The starting design is a nanobody (VHH) modelled against Darcynin from Pseudomonadota, possibly a single domain of that protein. All structures and binding outcomes here are predicted by computation, not measured.

Target sequence: MTTSVKPIQIELTIFMLVKTMPEWLSFPIDERFRLLREYLEPILKKHAEHVSLRFYDIEFYSARVTDLWMWEASSHHAYELLVEDLRETPFWDRYFAIVEILPGVENAYAKNYDRVALQAS

Starting design: EVQLLESGGGEVQPGGSLRLSCAASGFDLSEYTMSWYRQAPGKQREWVSHIRPSGKPDYAESVKGRFTISRDNAKNTLYLQMSSLRAEDTAVYYCARSYWEGGRFLLVWGQGTLVTVKP

Here is the predicted structure of the unmutated complex.
């Protein structure tokens, strides 16, 4: 017997650029995964009806940052509530430095000029 | 195969108590944050409670002090002890685990168990 998660309605996309800090790098791999399950996953589960996360590894292409955390949220408020919880964990500015936070608006140019959005597959 | 089987729902009077169970198979429940959600008729599903791998619990404000989440790692089973039940607690209750698909964090629920608080 199986069930699946329905996609949330996205109104906000946030790209959070982060860099691993020495303390995080000092942990064995198994400990890193244990810390993710203990501190990050509860927050993701608590907010799952309104916010989702997708990780990208970028250390192969940047010396400035190591990871991109892409947040998709149903509203600014939903994102802000998640960030309030995230900032109480060691993942905010301790294991990872929060280097840059970039909100994005998908295809705003086309919408603002009443044009059909450029297609992406 | 990963499975989550909720049970223990039923009808109860206001102020009453119920204990919900979620039997997990196919994974070690103690290694993950396990959660309870509920969905009342005509409403969006909402988070109720979770318990971290460390055993540390947390609760939605609406249930704090009335509900207790716990687990029995030997039985690989999650529990929700509900007391001082109110009409607004009427909902289908789901336990949930997470999984990662690529870099995406996703949730899976069981079929749910119905709790009805009758006036």
């Amino acid at each position: 017997m199986t069930t699946s998660v329905k996609p949330i309605q996205i109104e906000l996309t946030i790209f959070m650029l982060v860099k691993t800090m020495p303390e995080w790098l000092s942990f064995p791999i198994d400990e890193r995964f244990r810390l993710l399950r203990e501190y990050l996953e509860p927050i993701l589960k608590k907010h799952a009806e309104h916010v989702s996360l997708r990780f990208y590894d970028i250390e192969f292409y940047s010396a400035r940052v190591t990871d991109l955390w892409m947040w998709e949220a149903s509203s600014h408020h939903a994102y802000e509530l998640l960030v309030e919880d995230l900032r109480e964990t060691p993942f905010w500015d301790r294991y990872f430095a929060i280097v840059e936070i970039l909100p994005g608006v998908e295809n705003a140019y086309a919408k603002n000029y009443d044009r059909v959005a450029l297609q992406a597959s | 195969e990963v499975q989550l089987l909720e049970s223990g729902g039923g009808e109860v009077q206001p102020g009453g108590s119920l204990r919900l169970s979620c039997a997990a198979s196919g994974f070690d429940l103690s290694e993950y944050t396990m959660s309870w959600y509920r969905q009342a008729p005509g409403k969006q599903r909402e988070w109720v409670s979770h318990i971290r791998p460390s055993g540390k619990p947390d609760y939605a404000e609406s249930v704090k002090g009335r509900f207790t989440i716990s687990r029995d790692n030997a039985k690989n089973t999650l529990y929700l002890q509900m007391s001082s039940l109110r009409a607004e607690d009427t909902a289908v209750y789901y336990c949930a685990r997470s999984y990662w698909e690529g870099g995406r964090f996703l949730l899976v629920w069981g079929q749910g168990t119905l709790v009805t608080v009758k006036p």

Numbering is sequential along each chain, not by an antibody scheme, and residues belong to the binder unless assigned to the target. The CDR1 and CDR2 loops lie along a helical stretch bearing target Arg37, Glu38, Pro42 and Lys45, with framework Tyr37 and Trp47 meeting its end. CDR3 reaches from this helix to a strand, where Gly103 and Phe105 form backbone hydrogen bonds with target Phe55 and Leu53. Each variant is compared with its parent sequence, the best design up to that point.

## Variant 1

With His50 to Phe, Trp100 to Tyr and Phe105 to Val, predicted binding trails far behind that of the parent sequence. In the parent, His50 rests on target Pro42, and both CDR3 aromatics cover target Leu44. The variant has no reliable placement. Smaller CDR3 side chains may leave that patch underfilled, but no mutation is isolated, and none is kept.

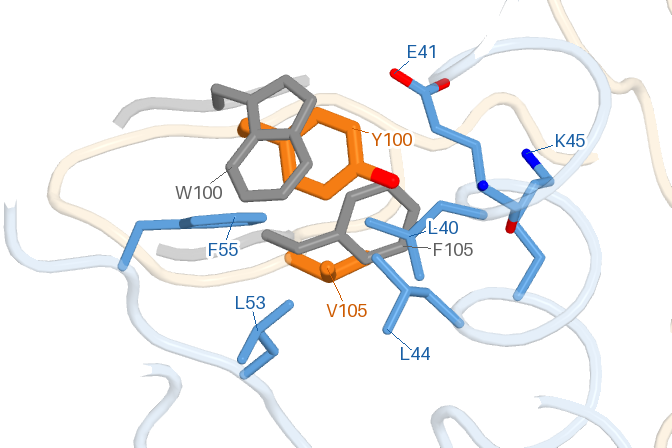
Trp100 to Tyr and Phe105 to Val overlaid on the parent pose, with old side chains gray, new ones orange and target residues, including Glu41, Leu44 and Phe55, blue. Only one of the repeated predictions is pictured each time, with dashes for its possible hydrogen bonds; the description keeps to bonds found in a majority of the models.

## Variant 2

Arg104 to Leu makes modelled binding deteriorate sharply and is not retained. Arg104 lies against target Arg54, so leucine removes a close pairing of positive charges, yet the complex becomes uncertain. The contacts do not explain the loss.

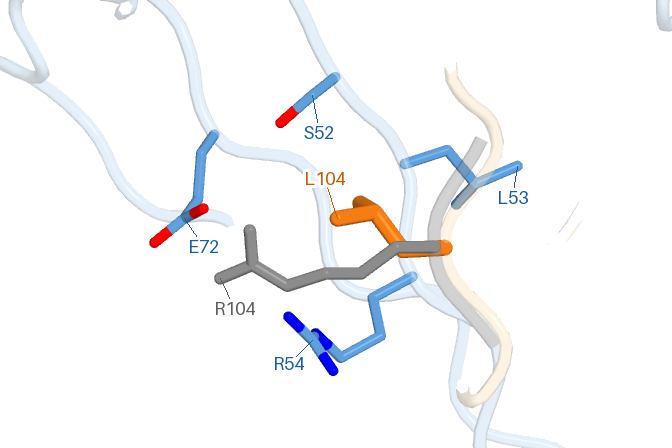
Arg104 to Leu beside target Leu53, Arg54 and Glu72.

## Variant 3

The predicted grip of the Leu107 to Met variant loosens greatly, so leucine stays. It sits among target Val5, Lys45 and Ala48, whereas methionine yields no dependable pose. A branched side chain may fit this site better than a longer, flexible one.

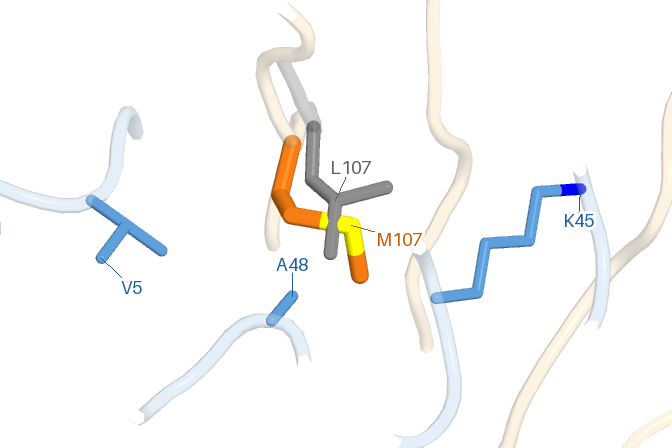
Leu107 to Met with target Val5, Lys45 and Ala48.

## Variant 4

In the modelled complex, the variant carrying Arg104 to Gln and Phe105 to Glu binds far less favorably than the parent sequence and is dropped. Its position is unresolved. Arg104 had contacted target Arg54, and Phe105 target Glu41, Leu44 and Lys45. Glutamate plausibly sacrifices nonpolar packing and repels target Glu41, although the glutamine may also contribute.

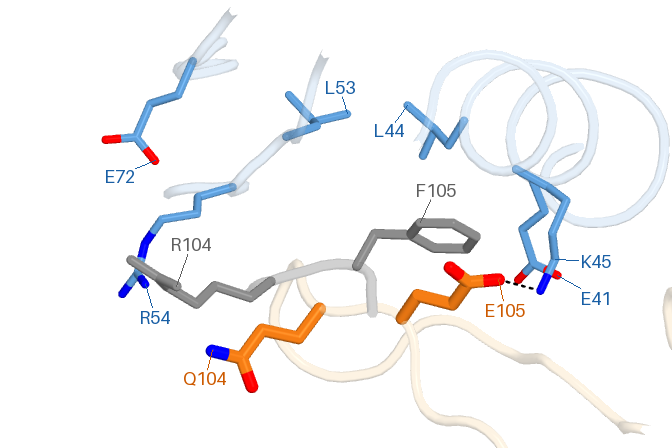
Phe105 to Glu and Arg104 to Gln near target Glu41, Leu44 and Arg54.

## Variant 5

After Ser54 to Asn, computed binding deteriorates severely, and the parent sequence stands. Serine hydrogen bonds to target Glu38 through both backbone and side chain. No clear binding mode emerges with asparagine, which may be hard to accommodate in this sequence background.

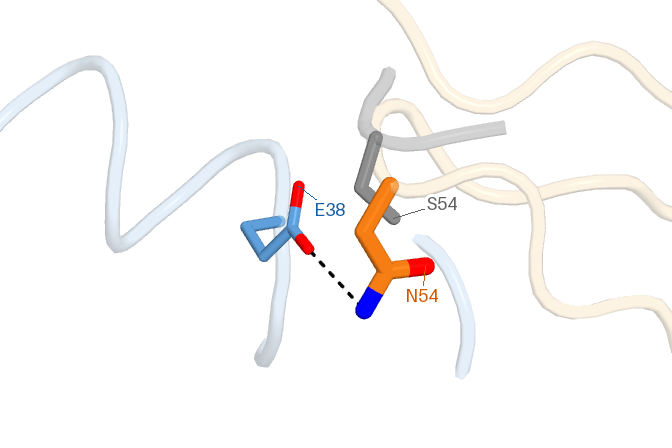
Ser54 to Asn beside target Glu38.

## Variant 6

His50 to Ala with Pro53 to Glu is predicted to be strongly unfavorable and is discarded. His50 had touched target Pro42, and Pro53 target Arg37 and Glu38; the new contacts cannot be assigned. Lost packing, a looser loop or added negative charge near target Glu38 could each be responsible.

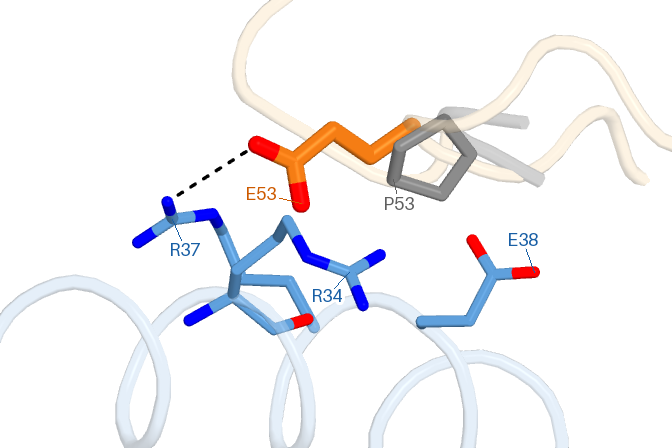
Pro53 to Glu with target Arg34, Arg37 and Glu38.

## Variant 7

With Leu29 to Ile and Arg52 to Thr, expected binding falls far short of the parent sequence, which is retained. Leu29 has no stable target contact, while Arg52 lies over target Glu38 and Pro42 and hydrogen bonds to the backbone of the former. Without a trustworthy pose, an interface effect cannot be separated from a change within CDR1.

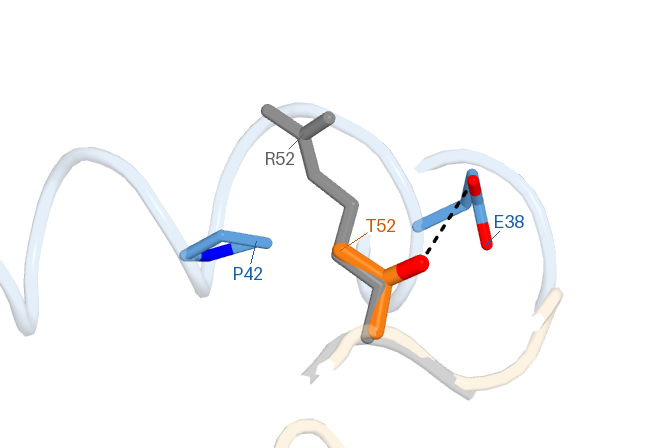
Arg52 to Thr beside target Glu38 and Pro42.

## Variant 8

Thr33 to Glu with Arg104 to Trp makes predicted binding much worse, and neither is kept. Thr33 fits closely against target Pro42 and Lys45 and hydrogen bonds to the backbone of target Arg37. The variant finds no settled orientation. Glutamate may be too long and charged for that site, or tryptophan too bulky beside target Arg54.

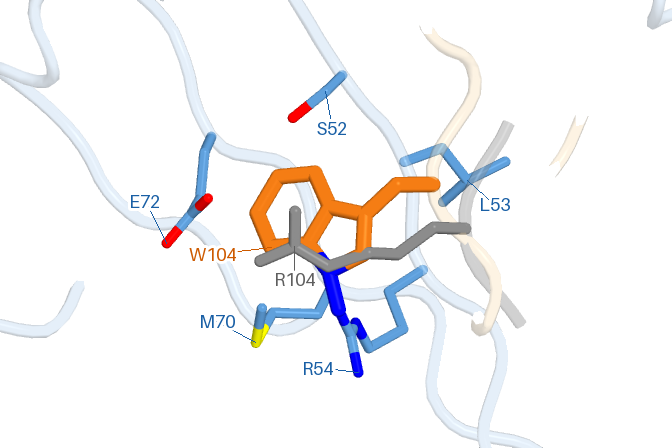
Arg104 to Trp near target Arg54, Met70 and Glu72.

## Variant 9

With Arg52 to Thr, Tyr99 to Phe and Arg104 to Leu, the modelled grip on the target tightens, and this variant becomes the parent sequence. Thr52 hydrogen bonds to the side chain of target Glu38 instead of its backbone and still meets target Pro42. Leu104 preserves packing against target Arg54 without the like charge. Position 99 has no stable target contact before or after.

Leu104 alone and Thr52 alongside Ile29 both gave large predicted losses, so their value appears to depend on context. Phe99 might influence the shape of CDR3, but no single mutation can be credited.

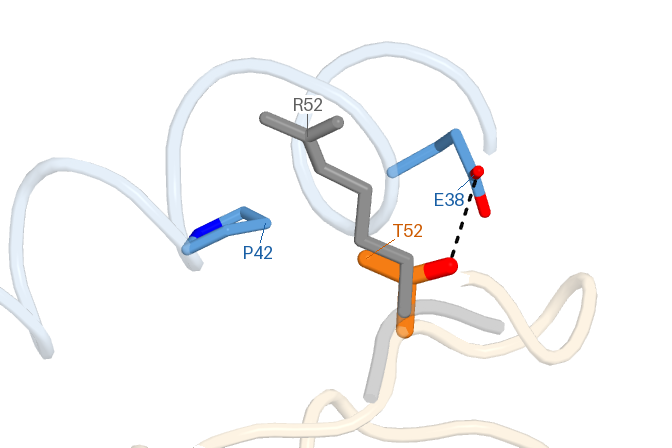
Arg52 to Thr with target Glu38 and Pro42.

## Variant 10

In the computed complex, the Met34 to Gln variant binds more favorably than the parent sequence and replaces it. Both residues only graze target Lys45. Neighboring Thr33 gains packing and a backbone hydrogen bond with target Glu41, while hydrogen bonds from Ser35 to target Lys45 and from Trp100 to target Glu41 disappear. The benefit is probably indirect, perhaps a reseating of CDR1 on the helix.

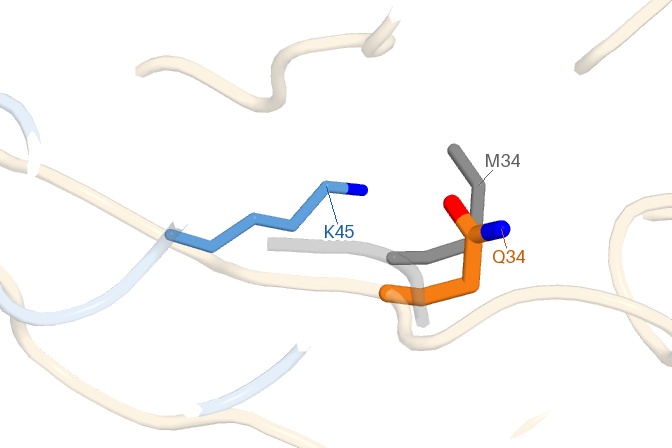
Met34 to Gln near target Lys45.

## Variant 11

After Gln34 to Asp, Ser35 to Arg and Ser54 to Phe, predicted binding deteriorates steeply, and the set is dropped. No credible pose remains. Positions 34 and 35 had lightly brushed target Lys45, which arginine could repel, and phenylalanine cannot supply the side-chain hydrogen bond from Ser54 to target Glu38. Any of the mutations may contribute.

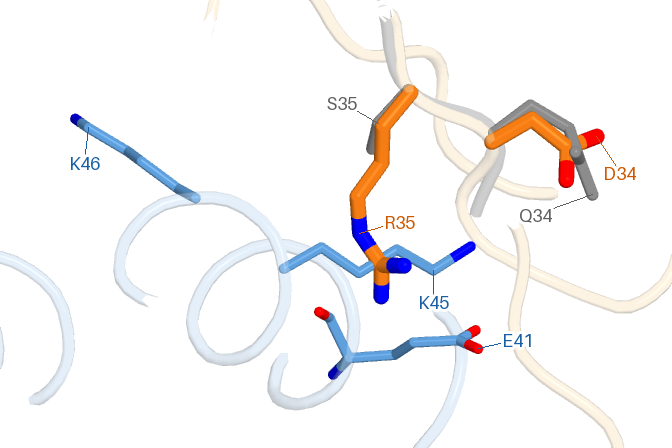
Ser35 to Arg and Gln34 to Asp overlaid on the parent pose, with target Glu41, Lys45 and Lys46.

## Variant 12

Gly103 to Thr is computed to be unfavorable, so glycine stays. Threonine lies against target Phe55 and hydrogen bonds to its backbone, but the original bond between the two backbones is lost. Glycine's conformational freedom may permit a strand pairing worth more than the added packing.

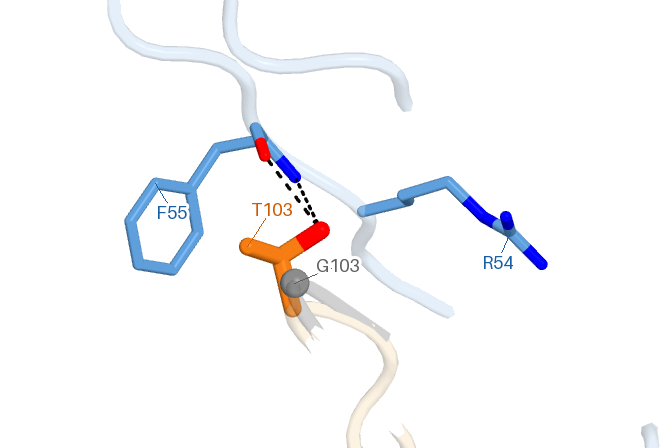
Gly103 to Thr beside target Arg54 and Phe55.

## Variant 13

Predicted binding by the Ser35 to Asp variant resembles that of the parent sequence, and the mutation is not adopted. Aspartate turns a marginal contact with target Lys45 into packing and a salt bridge, while His50 loses touch with target Pro42. That loss, or the cost of stripping water from the charges, may offset the gain.

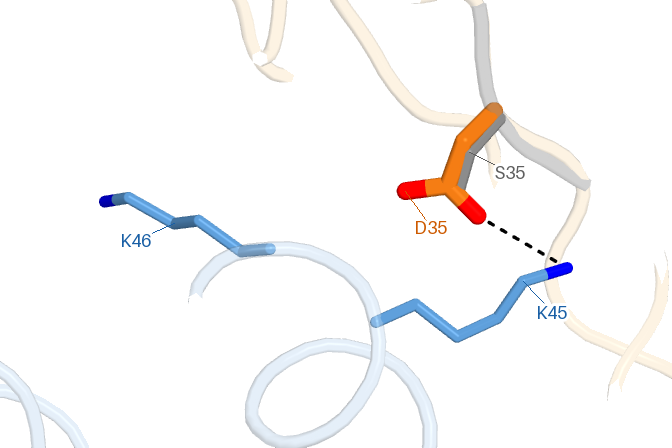
Ser35 to Asp with target Lys45 and Lys46.

## Variant 14

With Tyr32 to Trp and His50 to Tyr, modelled binding improves over the parent sequence, and both mutations are carried forward. Trp32 keeps the contact with target Arg37 but gives up one with target Glu41. Tyr50 extends from target Pro42 to target Lys46.

Elsewhere, salt bridges form from Glu31 to target Arg37 and from Arg45 to target Glu49, Ser35 settles against target Lys45, and Phe105 leaves target Glu41. Larger aromatic rings may suit the long arginine and lysine side chains of the helix, although their separate contributions are unknown.

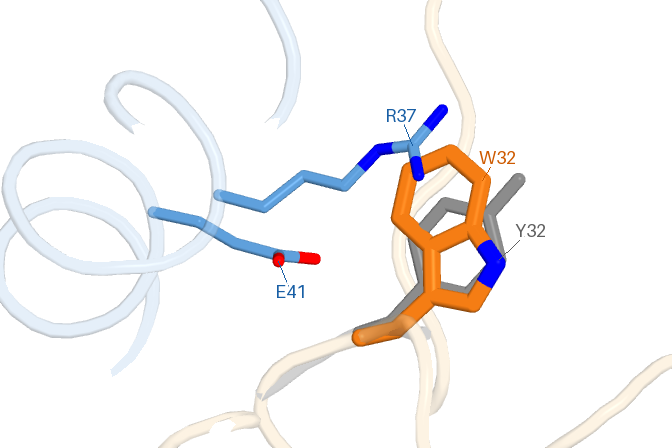
Tyr32 to Trp beside target Arg37 and Glu41.

## Variant 15

With Ser54 to Asn in the new parent sequence, the predicted grip neither tightens nor loosens, and serine is retained. Asparagine preserves the hydrogen bonds to target Glu38 and adds packing there, while the salt bridge from Arg45 to target Glu49 is lost. The contrast with variant 5 suggests that the intervening mutations make this substitution tolerable.

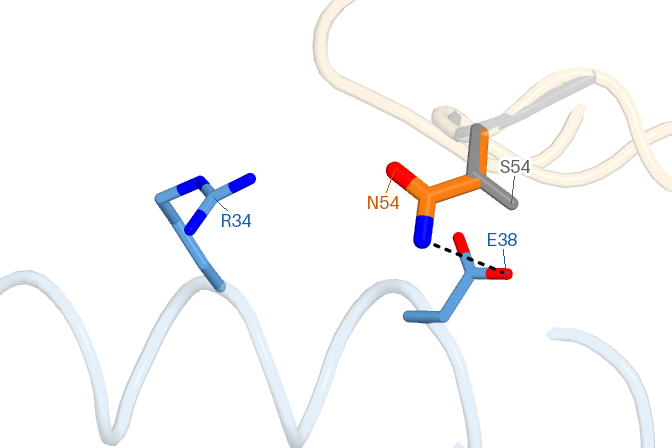
Ser54 to Asn with target Arg34 and Glu38.

## Variant 16

In the model, the variant combining Ser54 to Arg, Ser98 to Gly and Leu107 to Thr binds far less favorably than the parent sequence and is rejected. In the parent, Ser54 and Ser98 hydrogen bond to target Glu38 and Glu41, respectively, and Leu107 rests on target Lys45 and Ala48. The variant cannot be placed with confidence. Loss of the serine hydroxyls, reduced nonpolar packing or arginine's bulk could account for this.

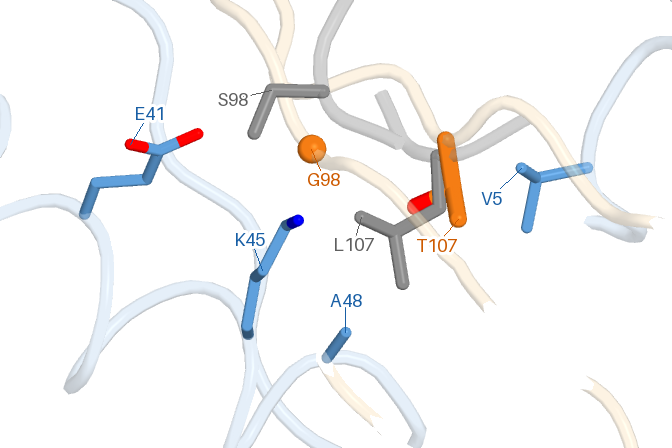
Leu107 to Thr and Ser98 to Gly overlaid on the parent pose, with target Val5, Glu41, Lys45 and Ala48.

## Final design

The best design is variant 14, with a confidently modelled interface and predicted binding far better than that of the starting design. It carries Tyr32 to Trp, Met34 to Gln, His50 to Tyr, Arg52 to Thr, Tyr99 to Phe and Arg104 to Leu.

Final sequence: EVQLLESGGGEVQPGGSLRLSCAASGFDLSEWTQSWYRQAPGKQREWVSYITPSGKPDYAESVKGRFTISRDNAKNTLYLQMSSLRAEDTAVYYCARSFWEGGLFLLVWGQGTLVTVKP

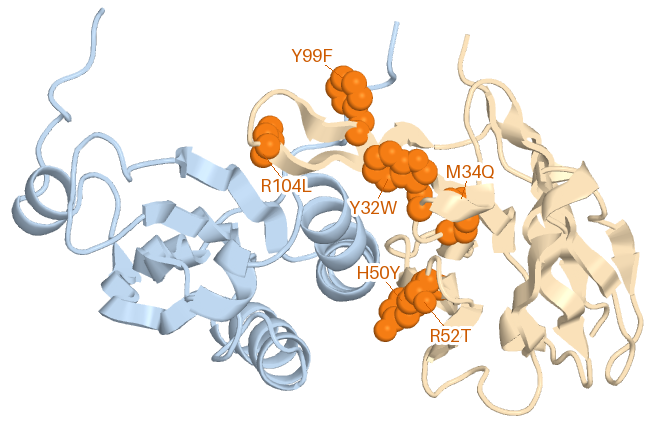
The final complex, with the target pale blue, the binder pale orange and side chains that differ from the start as orange spheres.

## What the predictions favor

Along the target helix, the predictions favor small hydroxyl side chains: Thr33 against target Glu41, Pro42 and Lys45, Thr52 and Ser54 at target Glu38, and Ser98 at target Glu41. Aromatics flank them, with Trp32 on target Arg37 and both Trp47 and Tyr50 on target Lys46. Glu31 and Arg45 supply complementary charges to target Arg37 and Glu49, and glutamine is preferred to methionine at binder position 34 despite little direct contact.

In CDR3, the favored arrangement keeps Gly103 and Phe105 paired with the target strand, Trp100 and Phe105 over target Leu44, and Leu107 against target Lys45 and Ala48. Leu104 offers uncharged packing against target Arg54, but is favored only in designs that also carry Thr52 and Phe99.

The predictions argue against threonine at binder position 103 and methionine at 107. Less directly, from combined mutations, they discourage shrinking Trp100 and Phe105 or placing acidic residues at binder positions 33, 53 and 105. An added salt bridge need not improve predicted binding, and a mutation's effect in one background may not hold in another.